# Fitting a minibinder to an aromatic patch with a polar rim

Exposed aromatic rings offer a binder nonpolar surface to cover, but the charged and polar groups around them need water or a partner. This site, on a Type I restriction enzyme R protein N-terminal domain-containing protein from Flavobacteriales, posed both problems. All structures were computed, and every verdict on binding was a prediction from a modelled interface, not a measurement.

Target sequence: MIKLNFPDFKFNIKNKDNKPHIFDILRKKLILLTPEEWVRQHVINFLISSNIPKNHIAVEKKIIINKMTKRFDLVVHNRNGNILLLVECKAPNVKIDQKVFDQTSIYNQHLKSKYLMITNGLNHFYFKVDDKAKTYNFVKNFPLK

Starting binder: MSEEERAGEEARRRAMIEAQMYMLGPQITRILREKGRSEEEIRELRARARELFKPVRTFEEAQAVFREVLAIARA

Backbone model:
């Protein structure tokens, strides 16, 4: 597996049906190990290593936005149940460029997220939502403690 | 600091500046569509934003360009 720009984590990887599978510690099951899943599992472990409670993290969550269902790779909630961080994961070989930013749903104002993250595992981009100014501010480092 | 480490830091800094430009694109589109502006006007301001980012070398410069373009879109 390609090395990502994250700390090294220990993963439980097993072959199933001649394909690698990775154990997801949030969903408690083996998942087909694709390049994008490799990134998602790194983000999950990074969030947990950053002292975010497991029960505050939702994986591949579907949310109704403007009468349409959208799926987000990870959603982090605060202790009040509000959305703290929305995450979109891409495979490492996907360049994070204008097309990626144009296609993501994480900007939707109905979501009321405080922070946004886009990553392909090699480059990570963070934004803080400014509801009053109706804009986004780039944040250099991971924004959650 | 090794040559490889210095090149990596420069690439990361450049990517972070570019990400601000990329983030600005959908904001321009949203604001101008809400105002009823044409698709051509949207493309023109997005192109202008890309031009304004070309000389940007620092995070602070990127923030200033970001804010300037949003002000133009909202005017």
């Amino acid at each position: 597996m390609i090395k990502l720009n994250f700390p090294d984590f220990k993963f439980n990887i097993k072959n199933k049906d001649n394909k690698p599978h990775i154990f997801d510690i949030l969903r408690k099951k083996l998942i087909l190990l694709t390049p994008e899943e490799w990134v998602r599992q790194h983000v999950i472990n990074f969030l947990i290593s950053s002292n975010i409670p497991k029960n505050h993290i939702a994986v591949e969550k579907k949310i109704i936005i403007n009468k349409m269902t959208k799926r987000f790779d990870l959603v982090v909630h605060n202790r009040n149940g509000n959305i703290l961080l929305l995450v979109e994961c891409k495979a490492p070989n996907v360049k994070i460029d204008q097309k990626v930013f144009d296609q993501t749903s994480i900007y939707n104002q109905h979501l009321k997220s405080k922070y946004l993250m886009i990553t392909n595992g090699l480059n990570h981009f963070y934004f803080k939502v400014d509801d009053k100014a109706k804009t986004y501010n780039f944040v250099k480092n991971f924004p959650l403690k | 600091m090794s040559e490889e480490e210095r090149a990596g830091e420069e690439a990361r800094r450049r990517a972070m500046i570019e990400a601000q430009m990329y983030m600005l694109g959908p904001q321009i589109t949203r604001i101008l569509r809400e105002k009823g502006r044409s698709e051509e006007e949207i493309r023109e301001l997005r192109a202008r934003a890309r031009e304004l980012f070309k000389p940007v070398r620092t995070f602070e410069e990127a923030q200033a360009v970001f804010r300037e373009v949003l002000a133009i879109a909202r005017a």

Each mutant was made from the best design so far, the incumbent. Below, residues numbered up to 75 belong to the binder, and higher numbers to the target.

## The aromatic patch and its borders

The first mutant changed Met23 to Val and Arg74 to Gly. Met23, on helix 1, had lain against the target's Phe101, Tyr107, Phe127 and Tyr136, while Arg74, on helix 3, hydrogen-bonded to the backbone of Ala133 and Lys134. The mutant scored far below the start. Valine reached only the phenylalanines, and glycine made no lasting contact, so either loss could have been responsible.

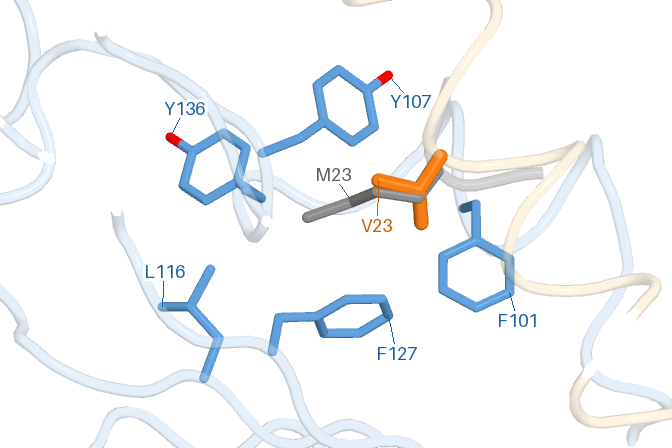
Met23 to Val among Phe101, Tyr107, Phe127 and Tyr136, with the old side chain gray, the new one orange and target residues blue. Throughout, dashed lines are the polar contacts of just the one model drawn; some don't hold up in repeat predictions, and the text doesn't count them.

Next came Gln27 to Leu, beside the target's Tyr136, and Phe59 to Asp, where helix 3 met Phe138 and Lys140. Predicted binding was far worse. Leucine touched Thr135 and Tyr136, but aspartate lost hold of the target and the binder shifted. Replacing a ring with a charge near Phe138 may have been costly.

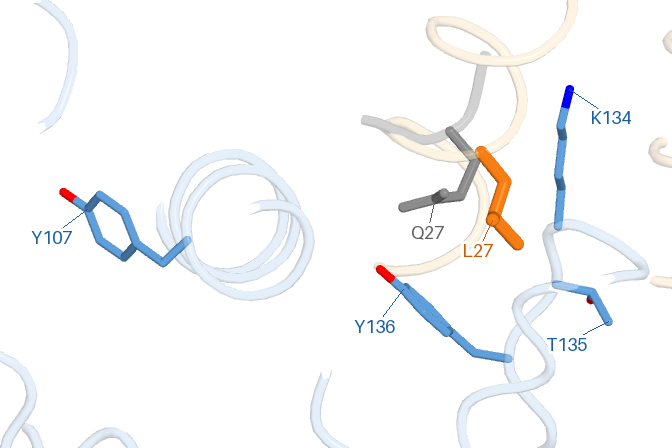
Gln27 to Leu beside target Lys134, Thr135 and Tyr136.

Met16 to Gln and Gln20 to Met, both against the target's Phe138, accompanied Pro26 to Ala, against Tyr107. This mutant came out ahead in the prediction and became the incumbent. Gln16 reached Phe125 as well as Phe138, Met20 stayed on Phe138, and Ala26 only grazed the target's helix. Methionine may have covered the ring better from position 20, though no edit was tested alone.

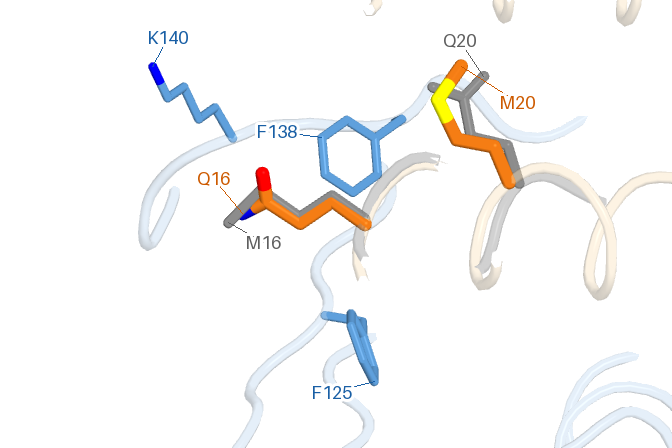
Met16 to Gln and Gln20 to Met near target Phe125, Phe138 and Lys140.

## Along the target's helix

The following mutant combined Gln16 to Asn, Ala26 to Pro and Arg30 to Val. Gln16 had touched Phe125 and Phe138, Ala26 had skimmed the helix, and Arg30 had rested on Gln109 and Lys134. The set was predicted to be neutral and was not kept. Asn16 lost Phe125 and Val30 merely brushed Gln109, while Pro26 met Asp102 and Ser105, perhaps offsetting those losses.

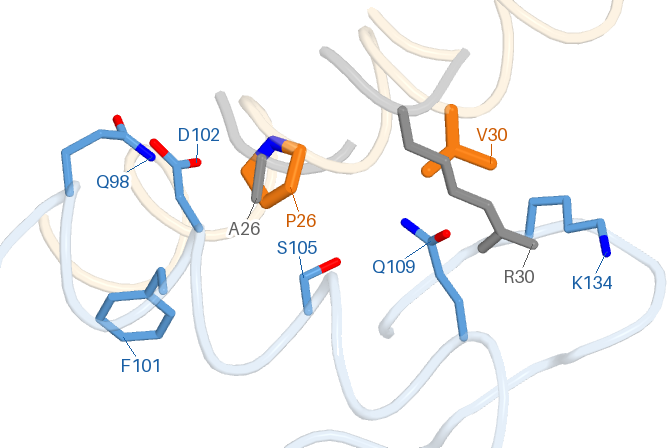
Ala26 to Pro and Arg30 to Val facing target Asp102, Ser105, Gln109 and Lys134.

Ala26 to Lys and Arg30 to Glu altered the light contact near Phe101 and Asp102 and the firmer one with Gln109 and Lys134. The pair scored far below the incumbent. No reliable bound arrangement emerged, so contacts could not explain the result. Crowding at position 26 and charge reversal at 30 were both plausible causes.

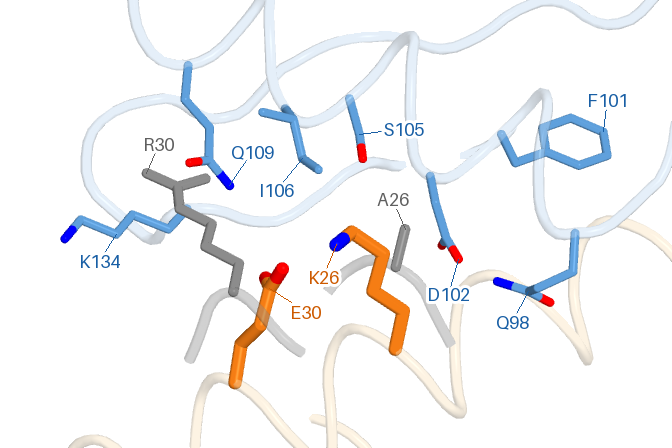
Ala26 to Lys and Arg30 to Glu with target Phe101, Asp102, Gln109 and Lys134.

Another mutant paired Ala19 to Asp with Arg30 to Glu. Ala19 had nestled against Phe101 and Phe125, and Arg30 against Gln109 and Lys134. The edits were predicted to be strongly deleterious, and the binder could not be placed with confidence. Burying a carboxylate between rings would be expensive, but Glu30, shared with the previous mutant, was also suspect.

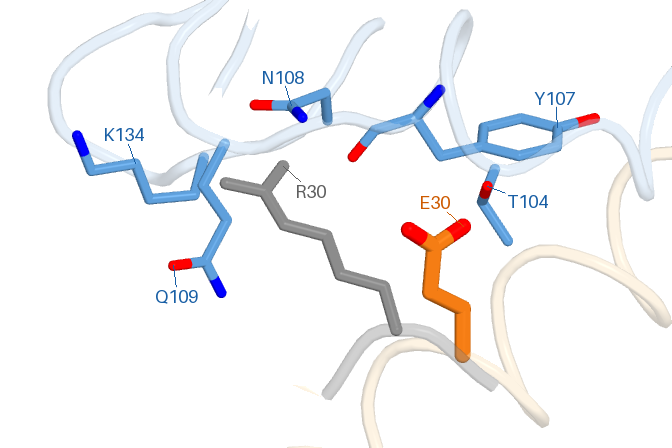
Arg30 to Glu with target Tyr107, Gln109 and Lys134.

Ala19 to His came with Tyr22 to Ile and Arg46 to Lys. Ala19 had faced Phe101 and Phe125; Tyr22 had covered Asp97, Gln98 and Phe101, with a backbone hydrogen bond to Gln98; and Arg46, on helix 2, had touched Gln98 and formed a salt bridge with Asp102. The mutant fell far behind in the prediction. Its placement was uncertain, so crowding by histidine remained only a guess.

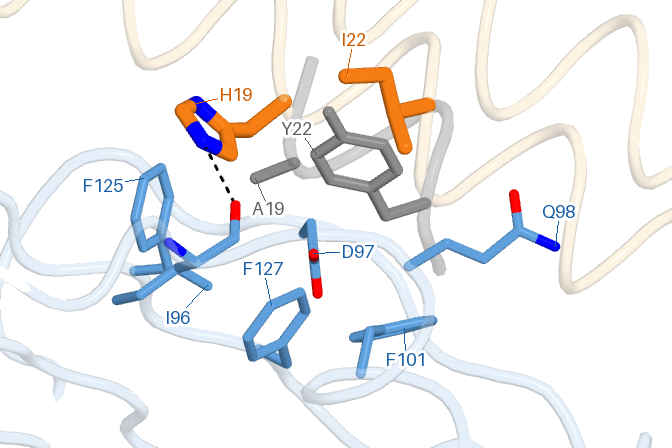
Ala19 to His and Tyr22 to Ile near target Asp97, Gln98, Phe101 and Phe125.

Gln16 to Asn, Arg46 to Lys and Leu70 to Ile changed residues touching Phe125 and Phe138, Gln98 and Asp102, and Thr135, respectively. The mutant scored about level with the incumbent, which stayed. Asn16 kept only Phe138, Lys46 had no stable partner, and Ile70 hardly reached Thr135. The salt bridge therefore seemed dispensable, pointing to positions 19 and 22 for the previous result.

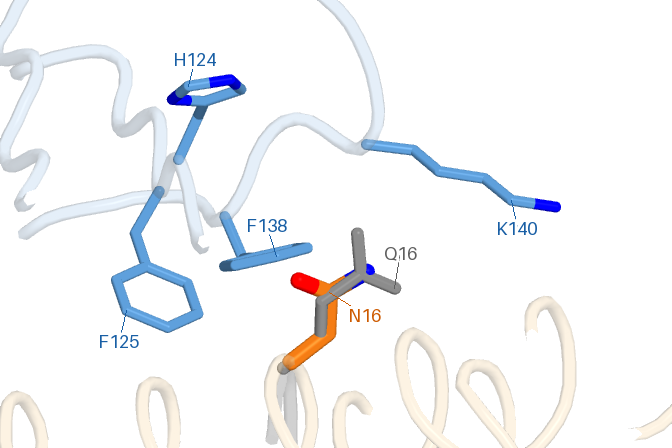
Gln16 to Asn beside target Phe125 and Phe138.

Gly25 to Ile was then joined by Arg30 to Val. Glycine had just skimmed Gln98 and Asp102, while arginine leaned on Gln109 and Lys134. Predicted to bind better, this mutant became the incumbent. Ile25 rested on Gln98, Val30 on Gln109 and Ala26 on Phe101, and Gln27 hydrogen-bonded to the Tyr136 backbone. Helix 1 apparently sat more snugly, and replacing flexible glycine may also have steadied it.

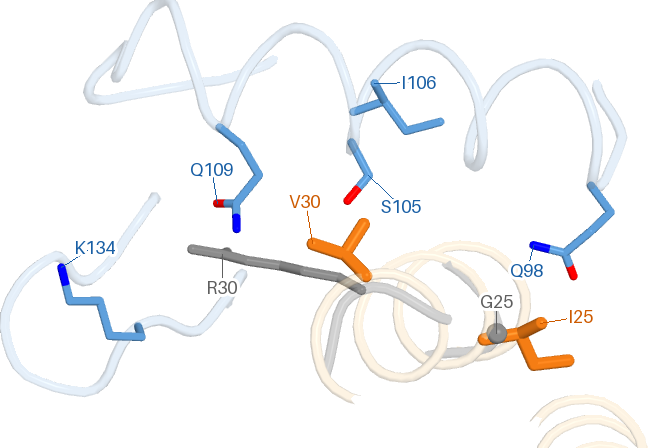
Gly25 to Ile and Arg30 to Val along target Gln98, Ser105, Ile106 and Gln109.

## The strand around Tyr136 and Phe138

Ile31 to Glu and Phe66 to Gln replaced a residue with no persistent target contact and one that only brushed Tyr136. The pair was predicted to be beneficial and was carried forward. Gln66 hydrogen-bonded to the Tyr136 backbone, Glu31 lightly touched Lys134, and Val30 gained Ile106, although Gln27 lost its bond to Tyr136. Polar side chains probably suited this strand's available backbone and nearby lysine.

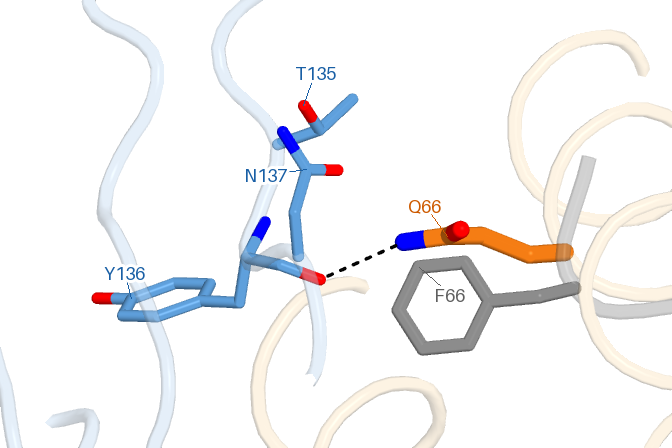
Phe66 to Gln beside target Thr135, Tyr136 and Asn137.

Gln16 to Glu and Met20 to Tyr, both on Phe138, were combined with Arg46 to Leu, at the bridge to Asp102. The mutant scored below the incumbent. Glu16 added Phe125 and a salt bridge to Lys140, Tyr20 remained on Phe138, and Leu46 disengaged. Since the Asp102 bridge had earlier seemed expendable, suspicion fell more on tyrosine's fit or the cost of desolvating glutamate.

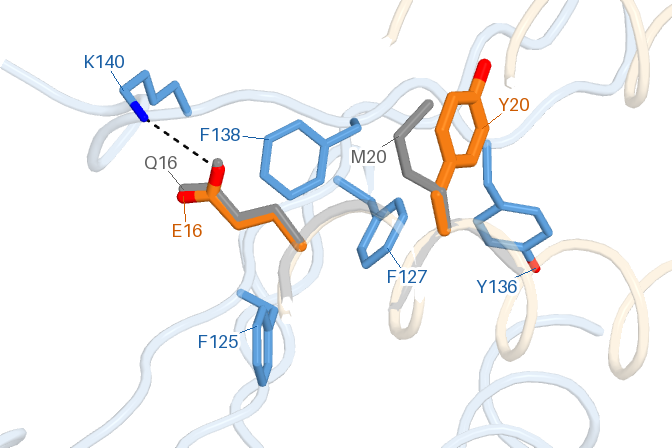
Gln16 to Glu and Met20 to Tyr near target Phe125, Phe138 and Lys140.

Met20 to His and Tyr22 to Trp changed the cover over Phe138 and over Asp97, Gln98 and Phe101. This pair came out behind in the prediction. Tryptophan retained tyrosine's contacts and added Ile96, whereas histidine made only glancing ones. Weaker nonpolar contact at position 20 was the likelier cause.

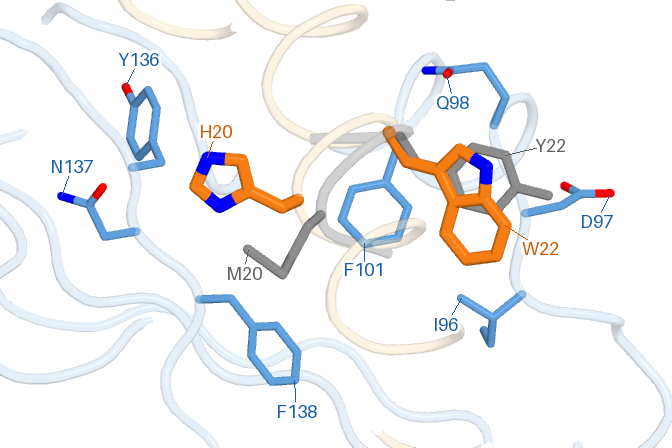
Met20 to His and Tyr22 to Trp with target Ile96, Phe101, Tyr136 and Phe138.

## The middle of binder helix 1

Ile25 to Gly, Val30 to Arg and Phe59 to Asp followed. Ile25 had touched Gln98, Val30 had spanned Ser105, Ile106 and Gln109, and Phe59 had met Lys140. The mutant was predicted to bind worse. Gly25 made only faint contact, Arg30 kept just Gln109, Asp59 held nothing, and Ala26 lost Phe101 and Asp102. Looser seating of helix 1 and removal of the ring could both have contributed.

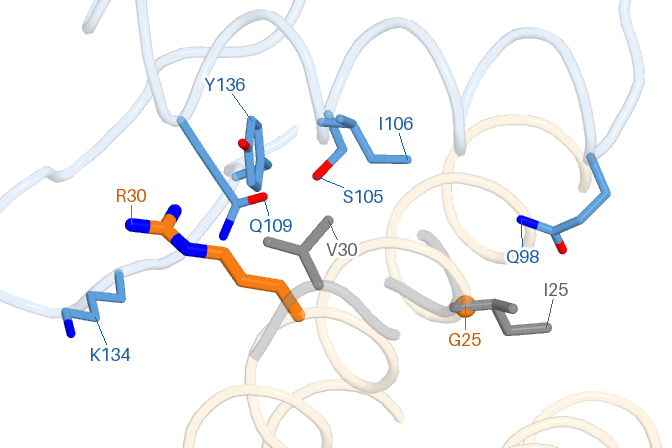
Ile25 to Gly and Val30 to Arg opposite target Gln98, Ser105, Ile106 and Gln109.

The next edits were Gln16 to Arg, on Phe138; Ile25 to Leu, on Gln98; and Ala26 to Ile, on Phe101 and Asp102. Together they scored far below the incumbent. Each position kept its partners, with Arg16 adding Phe125 and Ile26 adding Ser105. However, Val30 lost Ser105 and Ile106, and Gln27 lost a hydrogen bond to the Lys134 backbone, suggesting that bulk at position 26 had wedged the neighbours away.

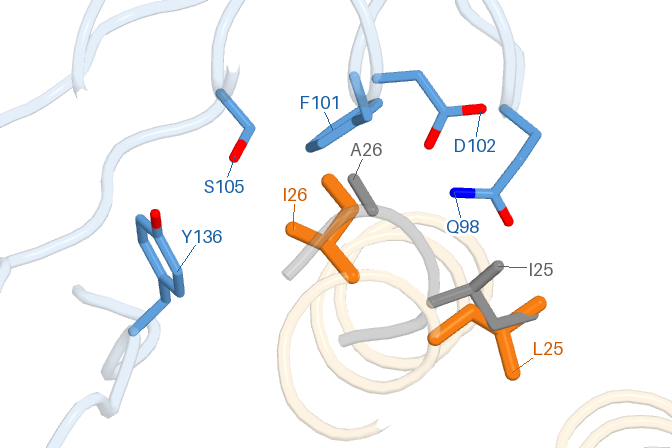
Ile25 to Leu and Ala26 to Ile against target Gln98, Phe101, Asp102 and Ser105.

Tyr22 to Met came with Gln27 to Lys. Tyrosine had covered Asp97, Gln98 and Phe101, while glutamine touched Tyr136 and bonded to the Lys134 backbone. Predicted binding hardly changed, and the incumbent stayed. Methionine preserved tyrosine's contacts, including the backbone bond to Gln98, so a ring seemed unnecessary. Lys27 retained only Tyr136, and Gln66 moved its hydrogen bond to Asn137.

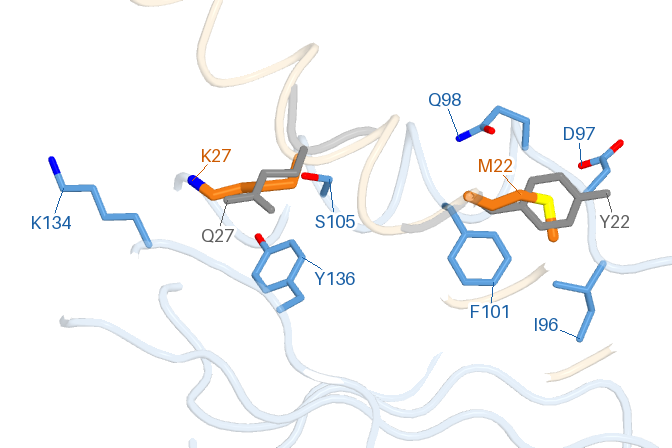
Tyr22 to Met and Gln27 to Lys with target Gln98, Phe101, Lys134 and Tyr136.

Ile25 to Glu and Leu70 to Ile altered a contact with Gln98 and a marginal one with Thr135. They were predicted to be neutral and were not adopted. Glu25 still lay against Gln98, and Ile70 settled onto Thr135. Having a side chain at position 25 perhaps mattered more than its being nonpolar.

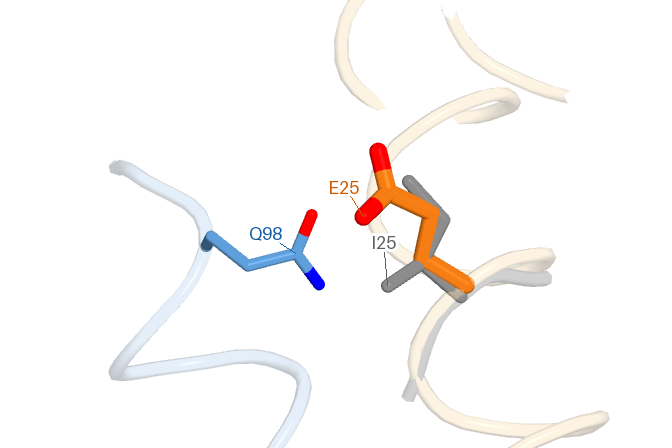
Ile25 to Glu beside target Gln98.

## The whole interface

The best design scored far above the start. It carried Met16 to Gln, Gln20 to Met, Gly25 to Ile, Pro26 to Ala, Arg30 to Val, Ile31 to Glu and Phe66 to Gln.

Final binder: MSEEERAGEEARRRAQIEAMMYMLIAQITVELREKGRSEEEIRELRARARELFKPVRTFEEAQAVQREVLAIARA

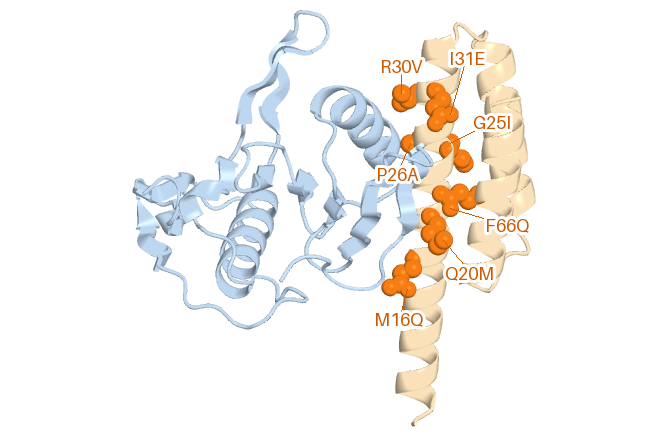
The final complex, with the target pale blue, the binder pale orange and side chains that differ from the start as orange spheres.

Because edits came in groups, preferences at single positions remained inferences. The predictions favored a helix 1 that covered the target's rings with small Ala19, flexible nonpolar Met20 and Met23, and tyrosine or methionine at 22. Along the target's helix, they favored a side chain reaching Gln98 from 25, a compact residue at 26 and valine at 30. Along the strand, they favored Phe59 near Lys140, Glu31 near Lys134, and hydrogen bonds from Gln66 and Arg74.

The combinations predicted to bind worse shortened Met23, put bulk or charge at 19 or 26, placed histidine or tyrosine at 20, or introduced acids at 30 or 59. Overall, the predictions favored close fit over the aromatic patch and polar partners at its rim more than salt bridges.